Biochemist: How does a small helical protein grip a surface where greasy side chains lie among charged ones? It has to cover the former without stranding the latter. Our target is a DUF3368 domain-containing protein from Cytophagales, possibly just one domain of it.

Target: MISATPDNLVISDTSCLVLLTNIDELDLLRRCYDRILITPEVATEYGIPLPEWIEIRSPSDRNMQQVLLETLDLGEATALSLAWELRHYTVIIDDLKARKAGIRMGLRVTGTIGVIVRAKQKGILTQATPILAKVQQTNFRVSDNVIAEAIREAGE

Starting minibinder: QSEEEVEEEIEDPVERMSFADMLEIFLEGLDSLLYKYENGKASDERVEHFLDYFFRFLEIAARHQ

The predicted pose of the binder on its target:
Amino acid sequence: MISATPDNLVISDTSCLVLLTNIDELDLLRRCYDRILITPEVATEYGIPLPEWIEIRSPSDRNMQQVLLETLDLGEATALSLAWELRHYTVIIDDLKARKAGIRMGLRVTGTIGVIVRAKQKGILTQATPILAKVQQTNFRVSDNVIAEAIREAGE
Amino acid sequence: QSEEEVEEEIEDPVERMSFADMLEIFLEGLDSLLYKYENGKASDERVEHFLDYFFRFLEIAARHQ
């Protein structure tokens, strides 16, 4: 197990930003990770002023993005393309199809639920369960099995 | 047996990148693009651009294997 990743840099898609904003927990990203990057396209989709600690960065090569756009949404395609270019960082992606693409590209992929579990494991949250309950009150697509497993991973 | 499974789960994401997996990404994109093309929803130029990049990927991959 590599317990000391040199950079806790993460690239986020739109769904993570929207969900965490909707449950008033966006600050969890800043507390869990050293650097949070998004693409201009994700920033546009999010559509709300960003906190100063979210960095906007474009992929320098748009060819991979164009390939991914044939099967994925714009924000996802650009986030994965940026992660592909940077290679060593985690991408937060919730859509199953986009997650599968990221895994095939050799990227480390996590979801928004994974961020919440990480926040509990790092002691940022005293309990993950109340936060996961807020997620269940939104239209965020997550199965009861995923929530139950997240609670177990959080030691609750 | 269980150590082997644990080692694979800890693999660096860069080590999980493979030609076969990337080929699947391109083929899924191409399948989607050709469907759109056949239904008048993608231009000749878009198809040509995709294929040019796909062939460049294949050329680069051949040099690194």

Structural biologist: All structures here are models, so every effect on binding is a prediction, not a measurement. The binder's second and third helices cover target Met64, Val67, Trp84 and Met105, while forming salt bridges with target Glu70 and Arg104.

Biochemist: The first candidate has Arg16Gln, Ile25Gln and Glu28Lys. How does it fare?

Structural biologist: The modelled interaction gets much weaker, with no reliable placement. Binder Arg16 has no steady contact to lose, but Ile25 packs against target Ala101 and Arg104, and Glu28 pairs with that arginine. Lysine there would plausibly turn attraction into repulsion. The starting design stays.

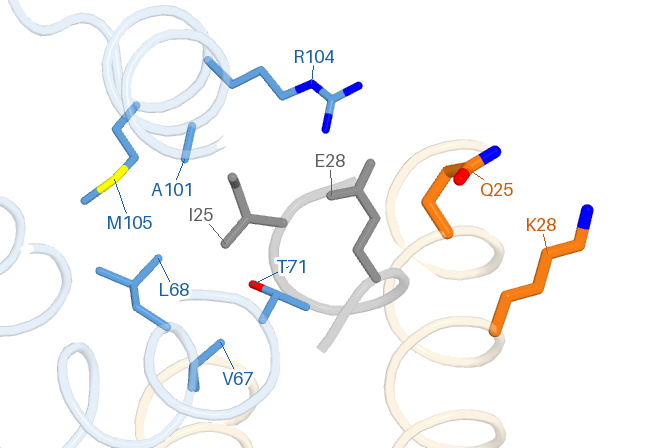
Ile25Gln and Glu28Lys overlaid on the earlier pose near target Ala101 and Arg104, with old side chains gray, new ones orange and target residues blue. In every panel, a dashed line is a polar contact in that particular model; the description keeps to bonds found in a majority of the models.

Biochemist: What about Met17His, Glu24Tyr and Tyr53Lys?

Structural biologist: Predicted affinity decreases sharply, and the binder's position becomes uncertain. The set removes Met17 from target Trp84, Glu24's salt bridge to target Arg104, and Tyr53's ring from target Asn63, Met64 and Val67. Any of these losses could matter.

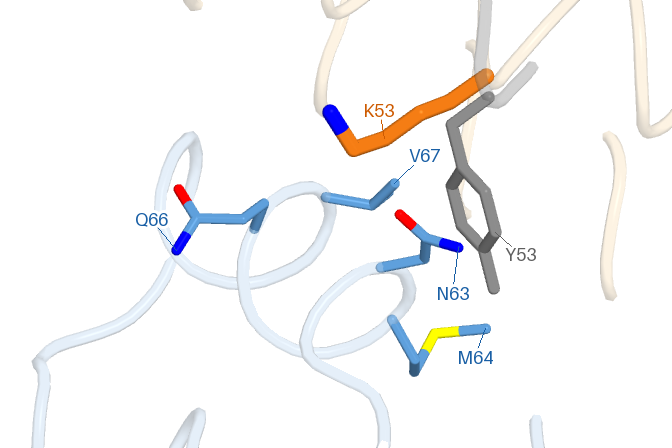
Tyr53Lys beside target Asn63, Met64, Gln66 and Val67.

Biochemist: And Ser32Tyr alone, in the second helix?

Structural biologist: It is computed to be unfavorable. Serine hydrogen-bonds to the backbone of target Glu70, whereas tyrosine rests on Thr71. Binder Glu28 also moves against Thr71 and loses its salt bridge to target Arg104, suggesting that the bulky ring disturbs its neighbors.

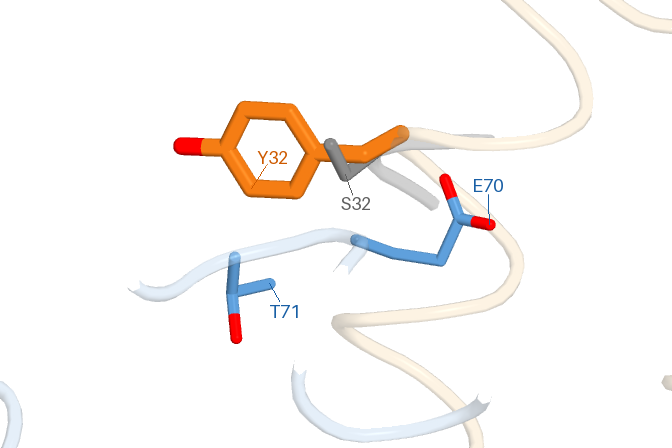
Ser32Tyr beside target Glu70 and Thr71.

Biochemist: Suppose the second helix takes Asp21Asn and Leu33Pro.

Structural biologist: The predicted effect is strongly negative, and no convincing complex emerges. Asp21 lies against target Arg104, and Leu33 against target Glu70. Proline lacks the backbone NH that a helix needs, making it the likelier culprit, though the pair doesn't separate them.

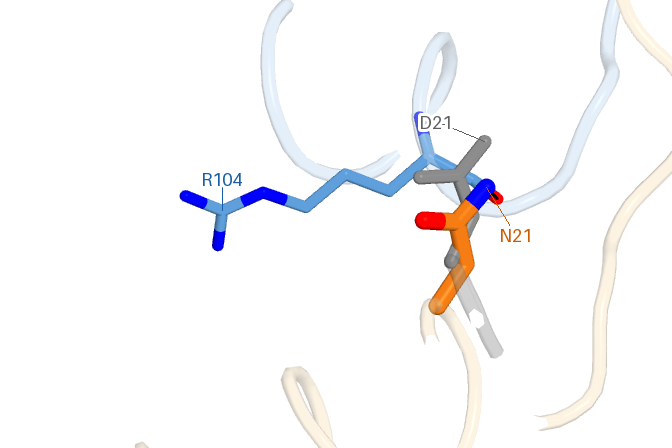
Asp21Asn beside target Arg104.

Biochemist: How do Gln1Ser, Glu9Gln and Ser32Ala compare with the start?

Structural biologist: Predicted affinity increases, making this the best design so far. Ala32 still packs on target Glu70 without serine's hydrogen bond, so that bond looks dispensable. Binder position 1 stays free, and Gln9 only grazes target Arg108. Binder Pro13 gains target Arg87, while Met22 leaves target Met64. Alanine suits a helix and takes little room, but the credit belongs to the set.

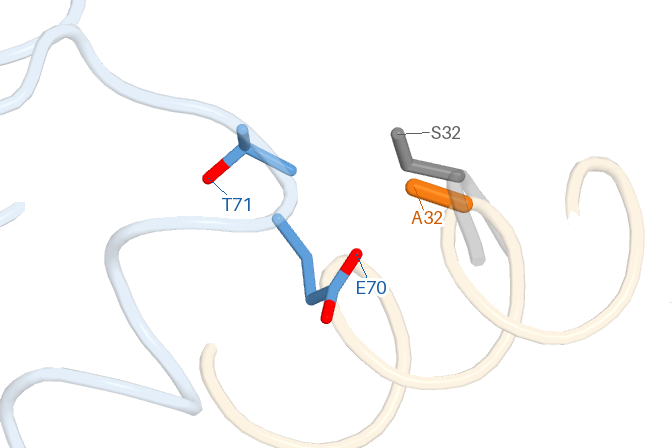
Ser32Ala beside target Glu70 and Thr71.

Biochemist: On that design, what do Pro13Ser, Met17Arg and Leu33Glu do?

Structural biologist: They are predicted to be severely damaging, leaving no dependable pose. Pro13 packs on target Arg87 and His88, Met17 on Trp84, and Leu33 on Glu70. All become polar, and Glu33 would put like charges together. We keep the previous design.

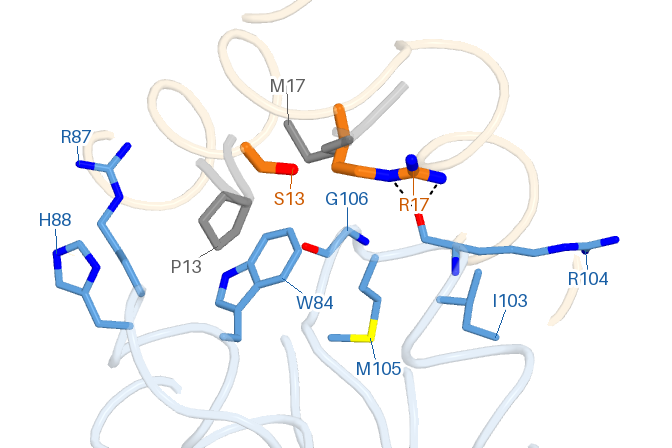
Met17Arg and Pro13Ser near target Trp84, Arg87, His88 and Met105.

Biochemist: Then Arg16Leu, Glu28Thr and Arg46Asn?

Structural biologist: The modelled interaction gets far weaker, again without a trustworthy placement. Leucine would remove Arg16's like-charge approach to target Arg108, but also its hydrogen bond to the Gly106 backbone. The other changes eliminate salt bridges to target Arg104 and Glu70, which short neutral side chains probably replace poorly.

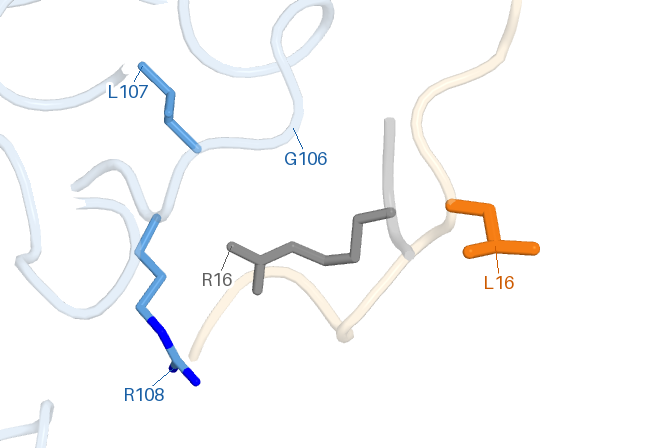
Arg16Leu beside target Gly106, Leu107 and Arg108.

Biochemist: Val14Ala, Asp21Glu and Phe26Tyr look chemically mild. What happens?

Structural biologist: Together they are computed to be highly unfavorable, and the pose is unresolved. Val14 touches target Arg87, Asp21 touches Arg104, and Phe26 touches Val67. Adding a hydroxyl beside that nonpolar valine could be costly, but the contacts don't settle the cause.

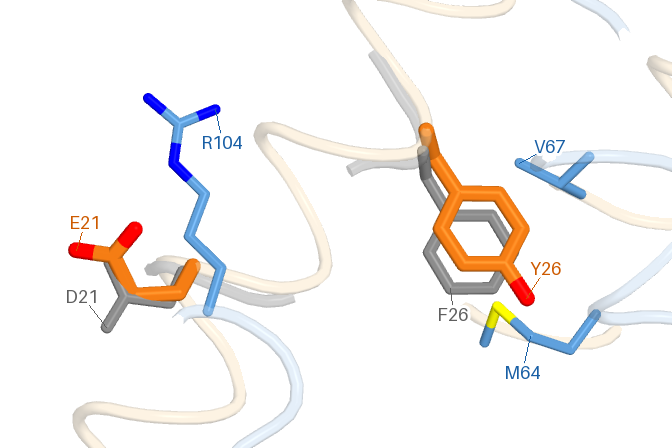
Phe26Tyr and Asp21Glu near target Met64, Val67 and Arg104.

Biochemist: What of Gly29Met, Leu33Tyr and Tyr53Trp?

Structural biologist: Predicted affinity decreases steeply, with no credible arrangement. Gly29 skims target Val67, Glu70 and Thr71, while Leu33 already packs on Glu70 and Tyr53 on Asn63, Met64 and Val67. Enlarging them all may overcrowd the interface.

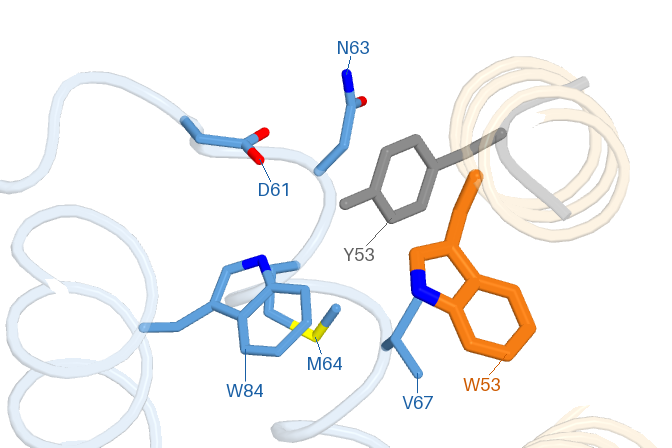
Tyr53Trp overlaid on the earlier pose near target Asn63, Met64, Val67 and Trp84.

Biochemist: Now Asp21Asn returns, paired with Pro13Val in the first helix.

Structural biologist: The predicted effect is positive, and both changes are carried forward. The binder shifts, with Val13 on target Trp84 where proline met Arg87 and His88. Asn21 adds a hydrogen bond to the backbone of target Arg104, something its amide can donate and aspartate cannot. Binder Gln9 gains target Asp61 and hydrogen-bonds to Asn63, and binder Arg16 bonds to the Trp84 backbone. That apparently outweighs lost packing on target Met105, Ala101 and, from binder Tyr53, Met64. It also deepens the suspicion of Leu33Pro earlier.

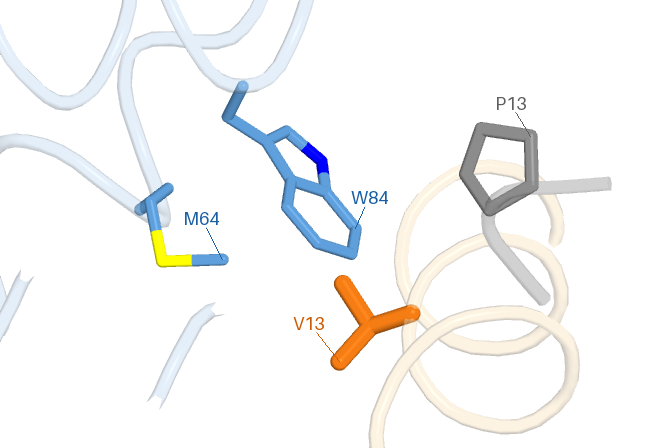
Pro13Val near target Met64 and Trp84, with the old binder overlaid on the new pose.

Biochemist: What does Met22Arg do to this version?

Structural biologist: The modelled interaction gets much weaker. In the current pose Met22 is back against target Met64, but arginine finds no steady partner. Binder Val13 picks up Met64 and Asp12 hydrogen-bonds to target Trp84, without making up the difference. A charge seems ill suited to this greasy patch, so methionine stays.

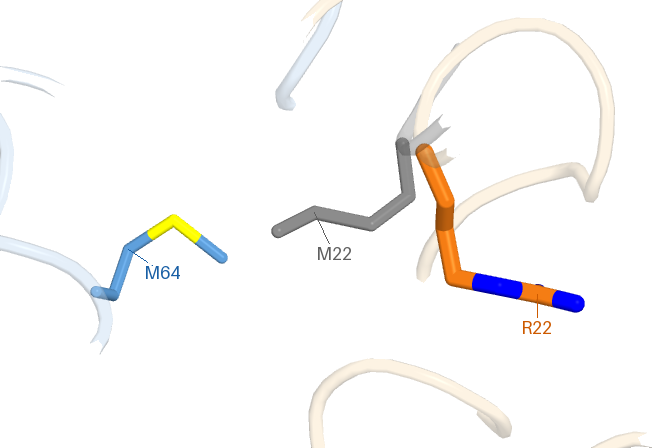
Met22Arg beside target Met64.

Biochemist: And Met22Ile with Glu28Ala and Leu33Lys?

Structural biologist: That combination is predicted to be very damaging. Ile22 loses target Met64, Ala28 trades the Arg104 salt bridge for a faint touch on Lys97, and Lys33 hardly meets Glu70 despite its opposite charge. The pose shifts, taking binder Val13 off target Trp84 and bringing binder Asp12 near the like-charged target Asp61.

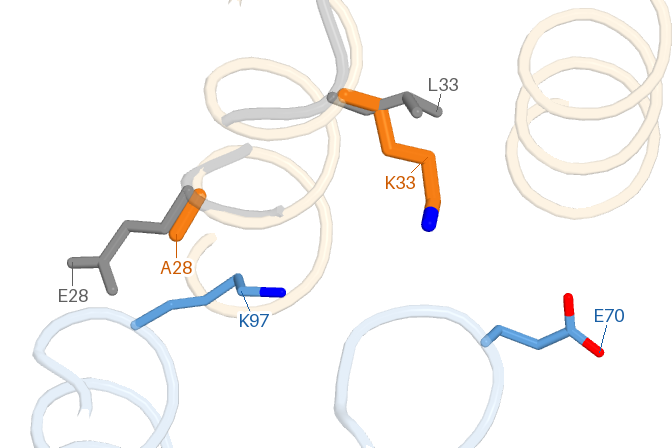
Glu28Ala and Leu33Lys near target Glu70 and Lys97, with the old binder overlaid on the new pose.

Biochemist: What if Leu33Lys comes with Arg46Tyr and Phe50Met?

Structural biologist: The predicted effect is heavily negative, and the binder sits differently. Lys33 again only brushes target Glu70, and Tyr46 offers nothing steady in place of arginine's salt bridge. Met50 skims target Glu70 and Thr71, where phenylalanine packed on Val67 and Glu70. The grip around that glutamate seems to loosen together.

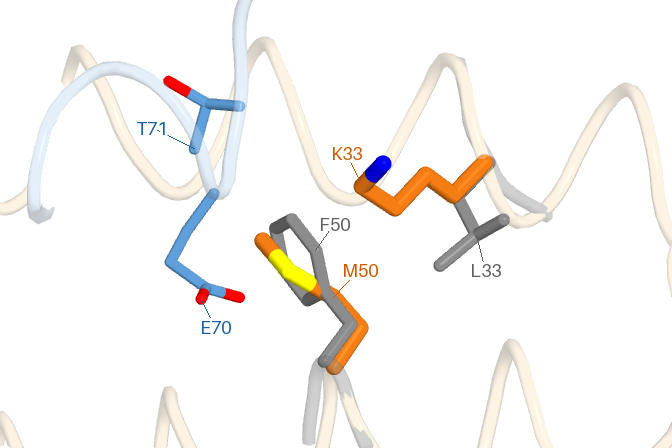
Phe50Met and Leu33Lys near target Glu70 and Thr71, with the old binder overlaid on the new pose.

Biochemist: How about Lys36Arg alone?

Structural biologist: It is predicted to be tolerated, with essentially no difference. Arginine preserves both the salt bridge and the backbone hydrogen bond to target Glu70. It adds packing there, and binder Val13 gains target Met64, to no evident benefit. Either long, positive side chain appears to serve, and lysine stays.

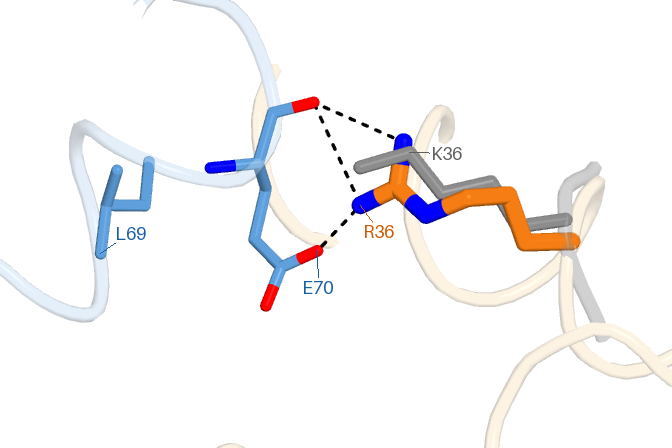
Lys36Arg beside target Leu69 and Glu70.

Biochemist: And Glu28Asn with Phe50Val?

Structural biologist: Predicted affinity decreases greatly. Asn28 loses the salt bridge, merely grazing target Thr71 and Arg104. Val50 contacts target Gln66 instead of Val67 and Glu70. A new hydrogen bond from binder His49 to target Asn63 doesn't rescue it. Lost charge and lost aromatic surface may both contribute.

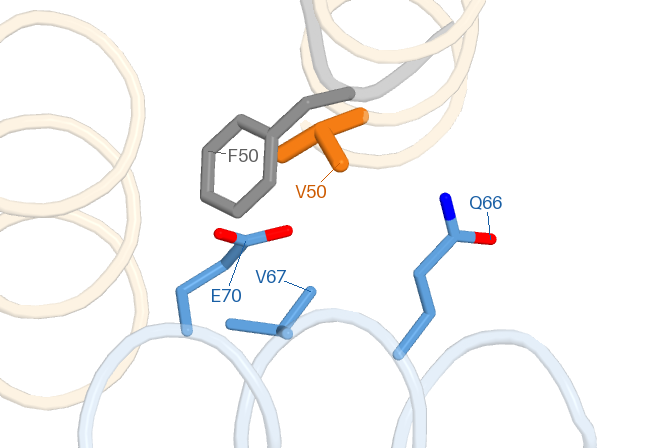
Phe50Val beside target Gln66, Val67 and Glu70.

Biochemist: What about His49Trp, in the third helix?

Structural biologist: It is predicted to be advantageous, giving a new best design so far. Histidine scarcely reaches target Asn63 in this pose, whereas tryptophan packs across Asn63, Gln66 and Val67. This change stands alone, and its broader ring probably helps by covering surface that histidine leaves open.

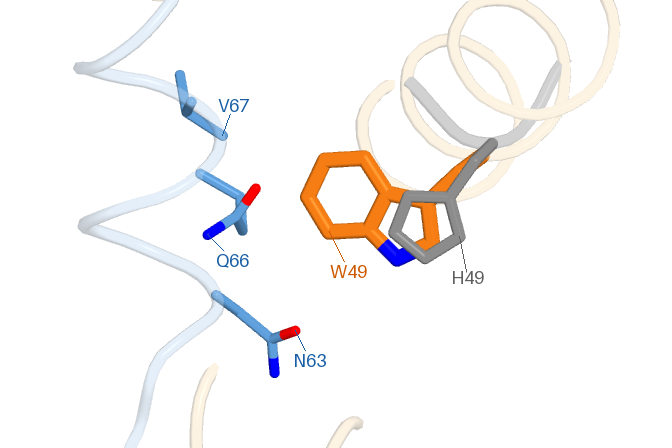
His49Trp beside target Asn63, Gln66 and Val67.

Biochemist: With that in place, what do Val6Ile, Asp12Glu and Phe26Leu do?

Structural biologist: The modelled interaction gets stronger, and they are kept. Each preserves its predecessor's contact: Ile6 brushes target Asn63, Glu12 pairs with Arg87, and Leu26 packs on Val67. Binder Glu28 gains a salt bridge to target Lys100, and Gln9 trades its hydrogen bond to target Asn63 for packing. Binder Met22 leaves target Met64, and Ala32 leaves target Glu70. The new bridge may help, but these contacts don't clearly explain the gain.

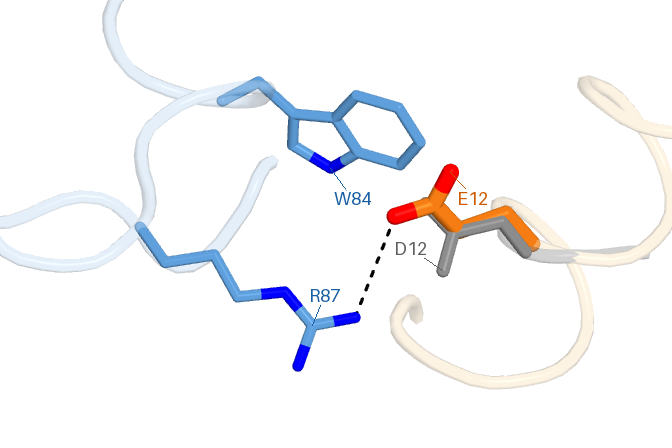
Asp12Glu beside target Trp84 and Arg87.

Biochemist: So which design comes out best overall?

Structural biologist: That one. Its interface is confidently modelled, and its predicted interaction is far stronger than at the start. It carries Gln1Ser, Val6Ile, Glu9Gln, Asp12Glu, Pro13Val, Asp21Asn, Phe26Leu, Ser32Ala and His49Trp.

Final minibinder: SSEEEIEEQIEEVVERMSFANMLEILLEGLDALLYKYENGKASDERVEWFLDYFFRFLEIAARHQ

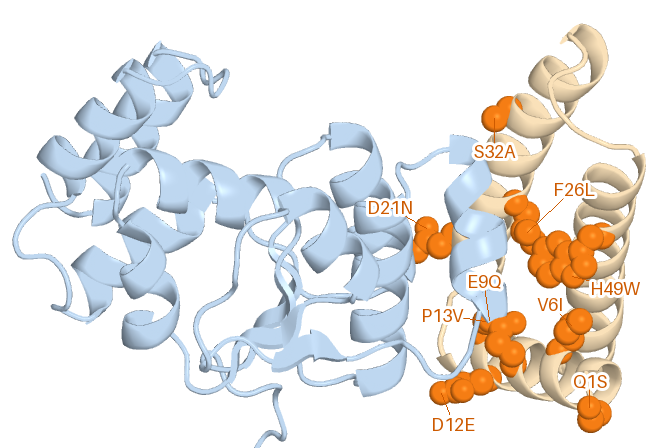
The whole final complex, with the target pale blue, the binder pale orange and side chains that differ from the start as orange spheres.

Biochemist: What does this target want from a binder?

Structural biologist: The predictions favor a nonpolar cover for target Val67, from binder Leu26, Trp49, Phe50 and Tyr53, with opposite charges on either side. Target Glu70 takes lysine or arginine at binder position 36, arginine at 46 and leucine packing from 33. Target Arg104 takes binder Glu24 and Glu28, with Ile25 alongside and Asn21 bonding to its backbone. Glu28 also reaches target Lys100. At the periphery, binder Glu12 pairs with target Arg87, Arg16 holds the Trp84 backbone, Met17 meets Met105, and Gln9 lies on Asp61 and Asn63.

In the binder, the models favor a broad ring at 49 and a small residue at 32, and argue against arginine at 22. Every candidate that replaces Glu28, Leu33, Arg46, Phe50 or Tyr53 is predicted to fare much worse. Those changes always come in combinations, so these positions are best preserved as a group, without assuming that each is indispensable.